# Fitting an antibody to a Nudix domain protein

The surface this antibody covers combines a run of acidic residues, nonpolar side chains on neighbouring strands, and the tail of the chain. It belongs to a Nudix hydrolase domain-containing protein from Acinetobacter. All structures and binding effects described here are computed, not measured.

Target sequence: MSKQFQRDFGVYCCPHIFHKEKPVLVVVRDEDCDWQFLCGNDTDDECHYVGVGHLLDRDTSLEALVNLEKNTGAERDDIEQVWKYFDLA

Starting antibody Fv: VH: QVQLVQSGAEVKKPGSSVKVSCKASGGSFRYSVFSWVRQAPGQGLEYLGWIKVYYGSTKYNEKFKGRVTITADKSTSTAYMELSSLRSEDTAVYYCARTFGLLGNDARLAYWGQGTMVTVSS VL: DVVMTQSPLSLPVTLGQPASISCRSSQSLLDKFGVTLLYWFQQRPGQSPRRLIYKASNLDSGVPDRFSGSGSGTDFTLKISRVEAEDVGVYYCMQSLQLEPTFGQGTKLEIK

Modelled complex:
Amino acid sequence: MSKQFQRDFGVYCCPHIFHKEKPVLVVVRDEDCDWQFLCGNDTDDECHYVGVGHLLDRDTSLEALVNLEKNTGAERDDIEQVWKYFDLA
Amino acid sequence: QVQLVQSGAEVKKPGSSVKVSCKASGGSFRYSVFSWVRQAPGQGLEYLGWIKVYYGSTKYNEKFKGRVTITADKSTSTAYMELSSLRSEDTAVYYCARTFGLLGNDARLAYWGQGTMVTVSS
Amino acid sequence: DVVMTQSPLSLPVTLGQPASISCRSSQSLLDKFGVTLLYWFQQRPGQSPRRLIYKASNLDSGVPDRFSGSGSGTDFTLKISRVEAEDVGVYYCMQSLQLEPTFGQGTKLEIK
Repeated sequence: MSKQFQRDFGVYCCPHIFHKEKPVLVVVRDEDCDWQFLCGNDTDDECHYVGVGHLLDRDTSLEALVNLEKNTGAERDDIEQVWKYFDLA
Repeated sequence: QVQLVQSGAEVKKPGSSVKVSCKASGGSFRYSVFSWVRQAPGQGLEYLGWIKVYYGSTKYNEKFKGRVTITADKSTSTAYMELSSLRSEDTAVYYCARTFGLLGNDARLAYWGQGTMVTVSS
Repeated sequence: DVVMTQSPLSLPVTLGQPASISCRSSQSLLDKFGVTLLYWFQQRPGQSPRRLIYKASNLDSGVPDRFSGSGSGTDFTLKISRVEAEDVGVYYCMQSLQLEPTFGQGTKLEIK
């Protein structure tokens, strides 16, 4: 089996994802090695820091992203689309 | 490689405006947050504000709110900072800096441009 | 506003000797998630700033391991274990809370 997220591994998510209002459509692993799970909608509210297992319980397709390297990301137009990978830096 | 190349030095009169460009190459322009920082001669660093490219949203240091406008042009991969109503105390080197991510709430300033000298004198 | 205070402001050092720069913040830099939002930058003469350390103690890629950062809460230290000629420049600490980052005054490191 390939690498898996540890369930208690901390990641950032936008408030729309935290409040279960929007799906995860963008994931980046930034230059500081932090993970950002995003819906693609702007917000004035603060982000949240959660164990990634809470997001995986809602969407198993996120497991495909476990091998994202620093300064890379993945995006999709909706939950039924495949991930399109890109370089941040 | 991430690279930020800024426009050339400018000499301006008090009361005028200046617009500094920051051309980015490497990495994802649309998933970038661009920050602007200045340094008066012999002085320290002073933060001006940022733009989240994807959303077009901005945040400005209150000291400069009303005089600073930060923009981005996705078609040319270029960020801009415009400072209006220039005063002699605005003489400084102006830097752009870049981080990645849509949350963009961090002025982490990971990558820097070479700086642009703006001199304001009569 | 979070005030960042560095000491010393001028630091003459003999080549090969250690250097230590202090940074104090007017309030804790520990965010609600347990992350310390403290950063260190180096500005060599005539150059733009370069980030050395993120989140108080993490070295950026390409930064020599003779640099280290430590501290928590309001008191932080940048150390250079053995100063080299290329380390000449001004060092800044910076806090990066969600609103507006602020910098220390800078510490000018010189070879004596």

H: and L: mark the antibody's heavy and light chains, and residues without a prefix belong to the target. Numbering is sequential along each chain and follows no antibody scheme. Each mutant is compared with its parent, the best design so far.

## The acidic stretch and its neighbours

Is H:Phe100 to Tyr with L:Lys55 to Tyr a gain, a loss or neutral for binding? A large predicted loss. In the parent, H:Phe100 lies against Glu31, Leu88 and Ala89, while L:Lys55 forms a salt bridge with Asp34. An added hydroxyl may fit poorly and the charge pair cannot survive, but the mutant cannot be placed reliably, so the cause is uncertain. The parent stays.

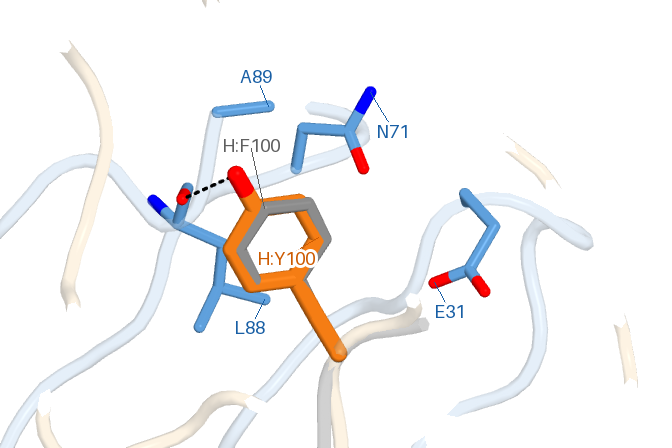
H:Phe100 to Tyr beside Glu31, Asn71, Leu88 and Ala89, with the old side chain gray, the new one orange and target residues blue. Only one of the repeated predictions is pictured each time, with dashes for its possible hydrogen bonds; only those that persist from model to model count as bonds in the text.

How does H:Tyr31 to Gln with H:Phe100 to Ser look? Poor: predicted binding deteriorates sharply. The parent's H:Tyr31 touches Val26, Phe86 and Leu88 and hydrogen-bonds to Glu75. Replacing both rings with smaller polar groups probably sacrifices packing, though this mutant also lacks a trustworthy bound structure. Neither mutation is kept.

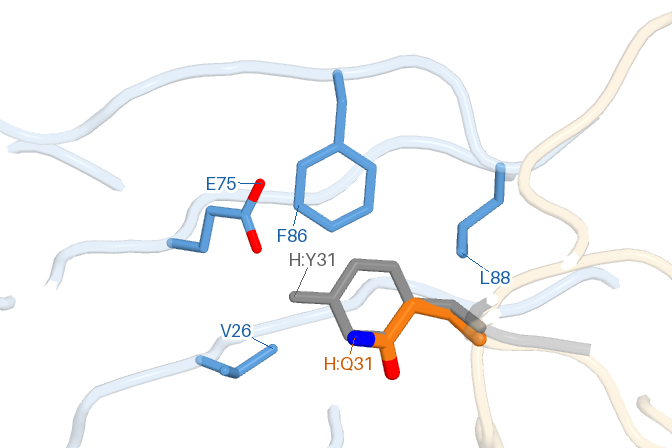
H:Tyr31 to Gln, laid onto the parent's pose, with Val26, Glu75, Phe86 and Leu88.

Does H:Thr99 to Ser with L:Tyr54 to Phe make a stronger or weaker binder? Stronger, by prediction, and this mutant becomes the parent. Either residue at H:99 only grazes Glu31, and either ring at framework position L:54 rests on Asp32. A methyl and a hydroxyl are gone, but the contacts do not explain the gain.

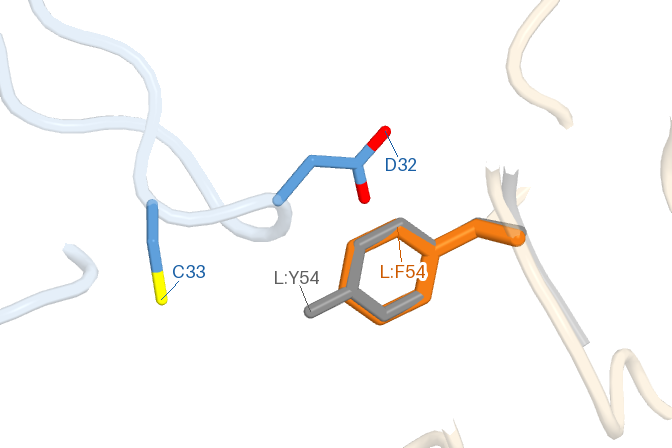
L:Tyr54 to Phe beside Asp32 and Cys33.

Can you tell how binding shifts, if at all, with H:Phe100 to Lys and H:Leu103 to Ser? It is predicted to fall steeply. The parent's H:Leu103 nestles among Tyr12, Cys13, Cys14, Gln36, Leu38 and Cys47, whereas serine hardly reaches the target. H:Lys100 touches Glu31 but leaves Leu88 and Ala89. The antibody also moves, breaking the salt bridges from H:Arg108 to Asp30 and L:Lys32 to Glu46, which suggests that nonpolar packing helps hold it in place. The pair is dropped.

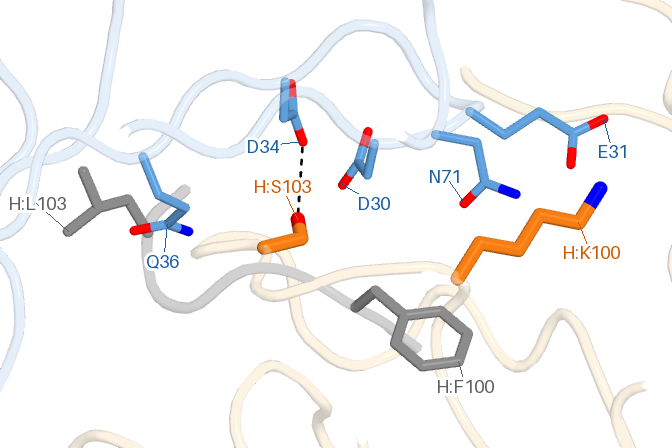
H:Leu103 to Ser and H:Phe100 to Lys, with the parent laid onto the new pose, near Asp30, Glu31, Asp34, Gln36 and Asn71.

## The Gly40 loop and Tyr12

Would you call H:Tyr55 to Phe with H:Ser57 to Val a gain, a loss or neutral? Neutral for predicted binding, so the parent stays. In CDR-H2, phenylalanine covers Asn41 and Asp42 as tyrosine does, while valine gives up the serine's hydrogen bond to Asp42. Neither hydroxyl seems essential, although the two effects could offset each other.

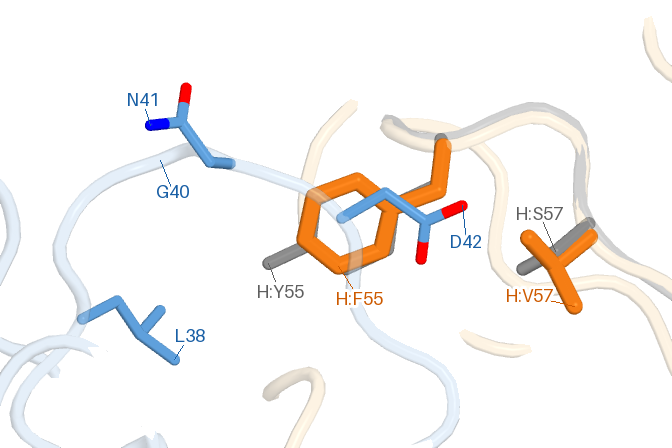
H:Tyr55 to Phe and H:Ser57 to Val beside Leu38, Gly40, Asn41 and Asp42.

What is the outlook for H:Tyr54 to Leu with H:Gly104 to Leu? Very promising: predicted binding improves greatly, and both mutations carry forward. H:Leu54 makes less contact with Gly40 than the tyrosine does. In CDR-H3, the glycine only skims Tyr12 and Cys47, while H:Leu104 settles against Tyr12. Covering that aromatic surface is a plausible source of the gain, but neither mutation is tested alone.

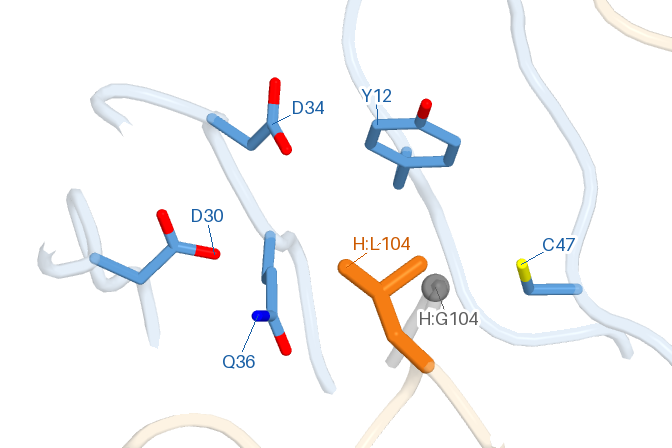
H:Gly104 to Leu with Tyr12, Asp30, Asp34, Gln36 and Cys47.

## Around Phe86 and Gln36

Is the mutant with H:Tyr31 to Ile and H:Leu102 to Lys stronger or weaker than its parent? Much weaker in the prediction, and it is set aside. Isoleucine touches Phe86 and Leu88 but loses Val26 and the hydrogen bond to Glu75. Lysine gains a salt bridge to Asp30, while the backbone bond to Gln36 passes from H:102 to H:Gly101 and nearby packing thins. The new charge pair apparently cannot make up for these changes.

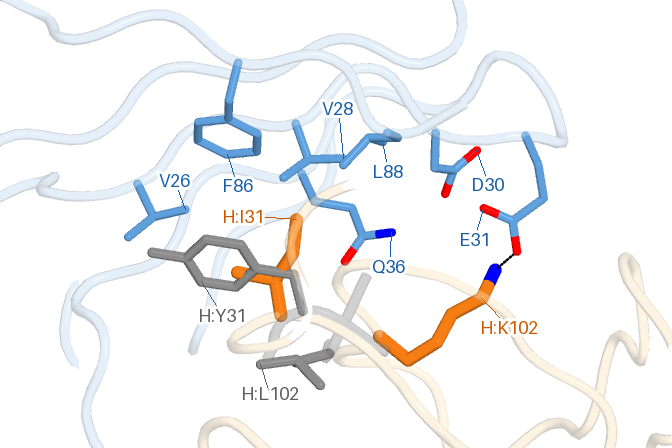
H:Tyr31 to Ile and H:Leu102 to Lys with Val26, Asp30, Gln36, Phe86 and Leu88.

Which way, if any, does binding move with H:Ser28 to Ala? It is predicted to move upward, making this the new parent. The serine in CDR-H1 touches Phe86 and Leu88 and bonds backbone to backbone with Leu88. Alanine stays on Phe86 but pairs its backbone with Asp87. Elsewhere, H:Phe100 reaches Asn71 and H:Tyr111 hydrogen-bonds to it. This lone mutation earns the credit, perhaps by letting the loops seat differently.

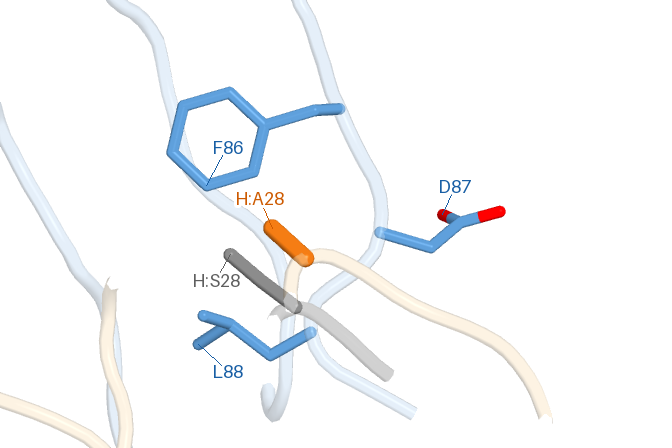
H:Ser28 to Ala beside Phe86, Asp87 and Leu88.

Gain, loss or neutral: where does H:Arg30 to Lys with H:Tyr31 to Asn fall? It is a large predicted loss, and is not kept. Lysine preserves the salt bridge to Glu75. Asparagine touches Phe86 and Leu88 but, like isoleucine, loses Val26 and the Glu75 hydrogen bond, making the missing tyrosine the likelier cause.

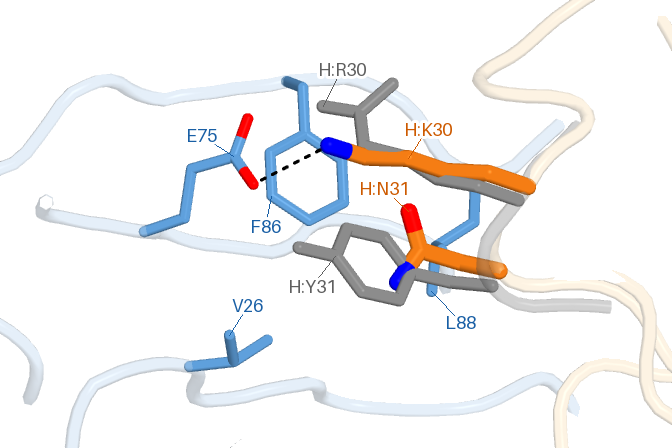
H:Tyr31 to Asn and H:Arg30 to Lys with Val26, Glu75, Phe86 and Leu88.

How does binding look with H:Leu102 to Gln and L:Phe54 to Tyr? Poor: it is computed to deteriorate greatly, so the parent stands. Glutamine keeps the backbone bond to Gln36 and adds contact with Leu38, and the restored tyrosine still rests on Asp32. H:Phe100 loses Asn71, but the contacts hardly explain so large a drop. Partly burying a polar amide may be costly, and the light-chain mutation undoes half of an earlier favorable pair.

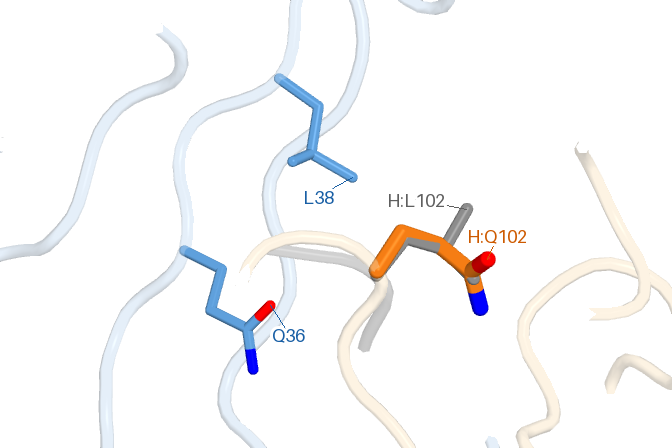
H:Leu102 to Gln beside Gln36 and Leu38.

## Glu31 and the Cys47 patch

Does H:Tyr31 to Phe with H:Arg108 to Ser strengthen or weaken binding? It weakens predicted binding severely, and the pair is dropped. Phenylalanine keeps Val26 and Phe86 but cannot hydrogen-bond to Glu75. Serine replaces the arginine's salt bridges to Asp30, Glu31 and Asp32 with a hydrogen bond to Glu31. Losing a positive charge beside these carboxylates probably hurts, and the missing tyrosine hydroxyl may too.

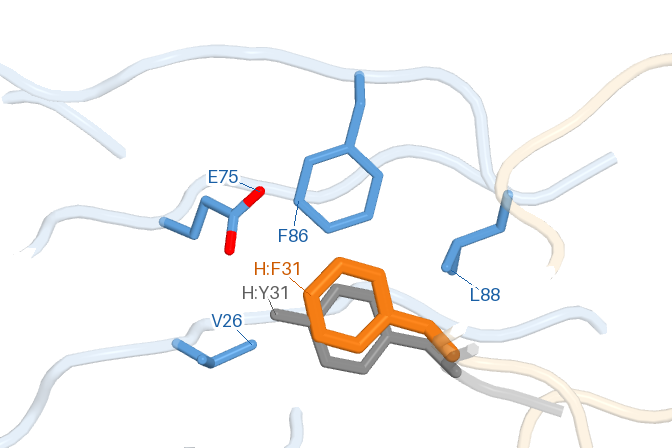
H:Tyr31 to Phe with Val26, Glu75, Phe86 and Leu88.

Can you say how binding shifts with H:Phe100 to His and H:Arg108 to Gly? Far downward, in the prediction, leaving the parent unchanged. Histidine adds hydrogen bonds and stays on Leu88, but gives up packing against Glu31, Asn71 and Ala89. Glycine makes no lasting contact with the acidic stretch. The new hydrogen bonds seem a poor trade for the lost packing and charge.

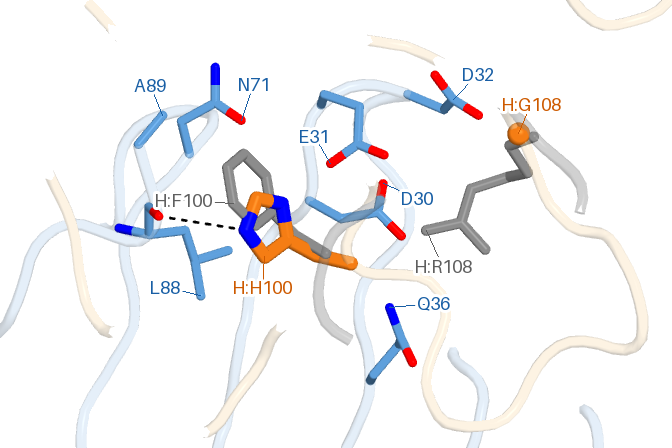
H:Phe100 to His and H:Arg108 to Gly with Asp30, Glu31, Asp32, Asn71, Leu88 and Ala89.

How would you classify H:Leu103 to Phe with L:Phe33 to His? As a large loss in predicted binding, so neither is kept. H:Phe103 retains Tyr12, Gln36 and Cys47 but loses Cys13, Cys14, Leu38 and the backbone bond to Gln36. A flat ring may fit less well here than branched leucine. Meanwhile, the parent's L:Phe33 spans Tyr12, Cys47, His48 and Tyr49, and histidine holds only Tyr49.

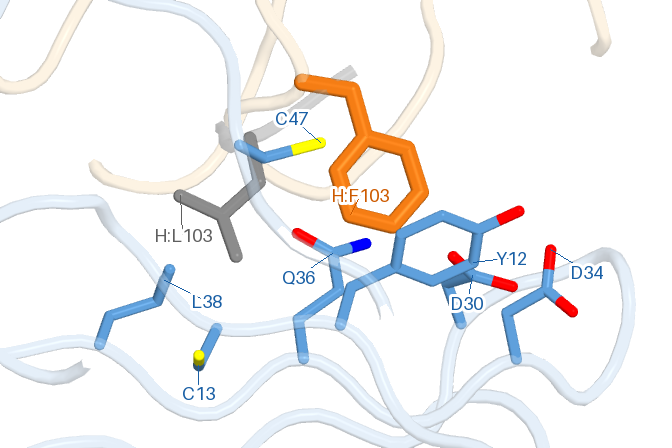
H:Leu103 to Phe among Tyr12, Cys13, Gln36, Leu38 and Cys47.

## The rim under CDR-H1 and CDR-H2

How does H:Ala28 to Tyr with H:Gly101 to Leu look? Unremarkable, with predicted binding about unchanged and the parent retained. Tyrosine keeps the alanine's contacts and adds packing and a hydrogen bond at Glu75, while leucine, like glycine, only brushes the target. Gains may be offset elsewhere, as H:Tyr55 leaves Gly40 and L:Phe33 leaves His48.

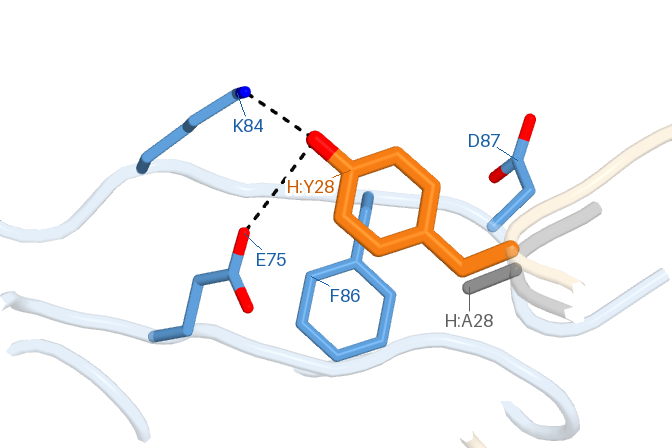
H:Ala28 to Tyr with Glu75, Lys84, Phe86 and Asp87.

Is a binder with H:Gly27 to Lys and H:Tyr55 to His stronger or weaker? It is expected to be much weaker, and is discarded. Lysine scarcely meets the target's tail, much like glycine. Histidine keeps Asn41 and Asp42 but loses Gly40, and the hydrogen bonds from H:Ala28 to Asp87 and H:Ser57 to Asp42 disappear. Both loops seem disturbed, so either mutation could be responsible.

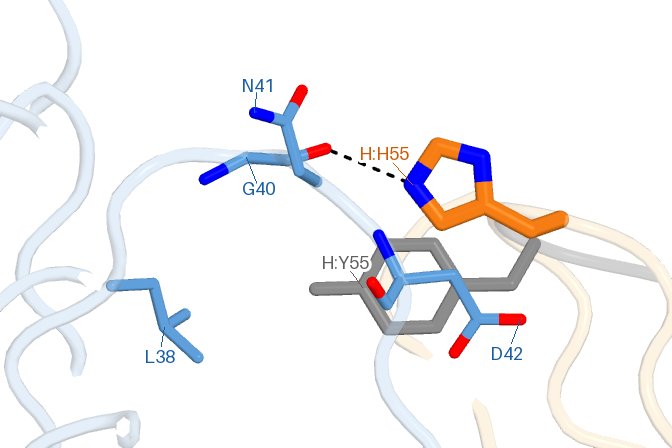
H:Tyr55 to His beside Leu38, Gly40, Asn41 and Asp42.

Does binding shift with H:Tyr55 to His and H:Ser57 to Tyr? It is predicted to shift downward, so the parent stays. Histidine holds Asp42 but loses Gly40 and Asn41. H:Tyr57 trades the serine's hydrogen bond to Asp42 for contact with Thr43 and Asp44, which apparently does not compensate.

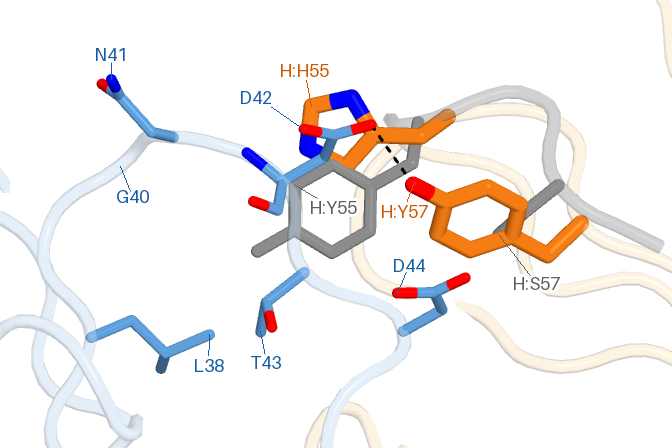
H:Tyr55 to His and H:Ser57 to Tyr with Gly40, Asn41, Asp42, Thr43 and Asp44.

## The whole interface

The best design carries H:Ser28 to Ala, H:Tyr54 to Leu, H:Thr99 to Ser, H:Gly104 to Leu and L:Tyr54 to Phe. It is predicted to bind far better than the start, and its interface is modelled with confidence.

Final sequence: VH: QVQLVQSGAEVKKPGSSVKVSCKASGGAFRYSVFSWVRQAPGQGLEYLGWIKVLYGSTKYNEKFKGRVTITADKSTSTAYMELSSLRSEDTAVYYCARSFGLLLNDARLAYWGQGTMVTVSS VL: DVVMTQSPLSLPVTLGQPASISCRSSQSLLDKFGVTLLYWFQQRPGQSPRRLIFKASNLDSGVPDRFSGSGSGTDFTLKISRVEAEDVGVYYCMQSLQLEPTFGQGTKLEIK

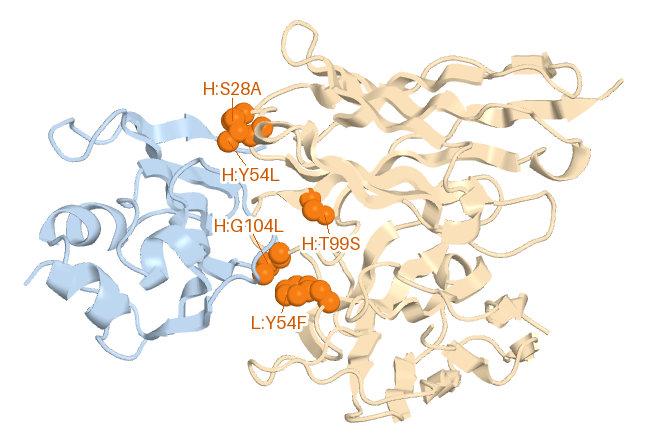
The final complex, with the target pale blue, the antibody pale orange and side chains that differ from the start as orange spheres.

The predictions favor a nonpolar CDR-H3, with H:Phe100 against the target's tail, H:Leu103 among Tyr12, Leu38 and the cysteines, and H:Leu104 on Tyr12. The backbones of H:Leu102 and H:Leu103 bond to Gln36. Beside them, the acidic stretch is best met by positive charge, from H:Arg108 and probably L:Lys55.

Around this core, they favor tyrosine at H:31, which both reaches Val26 and hydrogen-bonds to Glu75, along with phenylalanine at L:33 and L:54, tyrosine or phenylalanine at H:55, and alanine over serine at H:28. They disfavor polar replacements for the nonpolar anchors, histidine in place of the contacting rings, and removal of H:Arg108, even when new hydrogen bonds appear. Only the alanine at H:28 is tested alone, so the other preferences are inferences from paired mutations.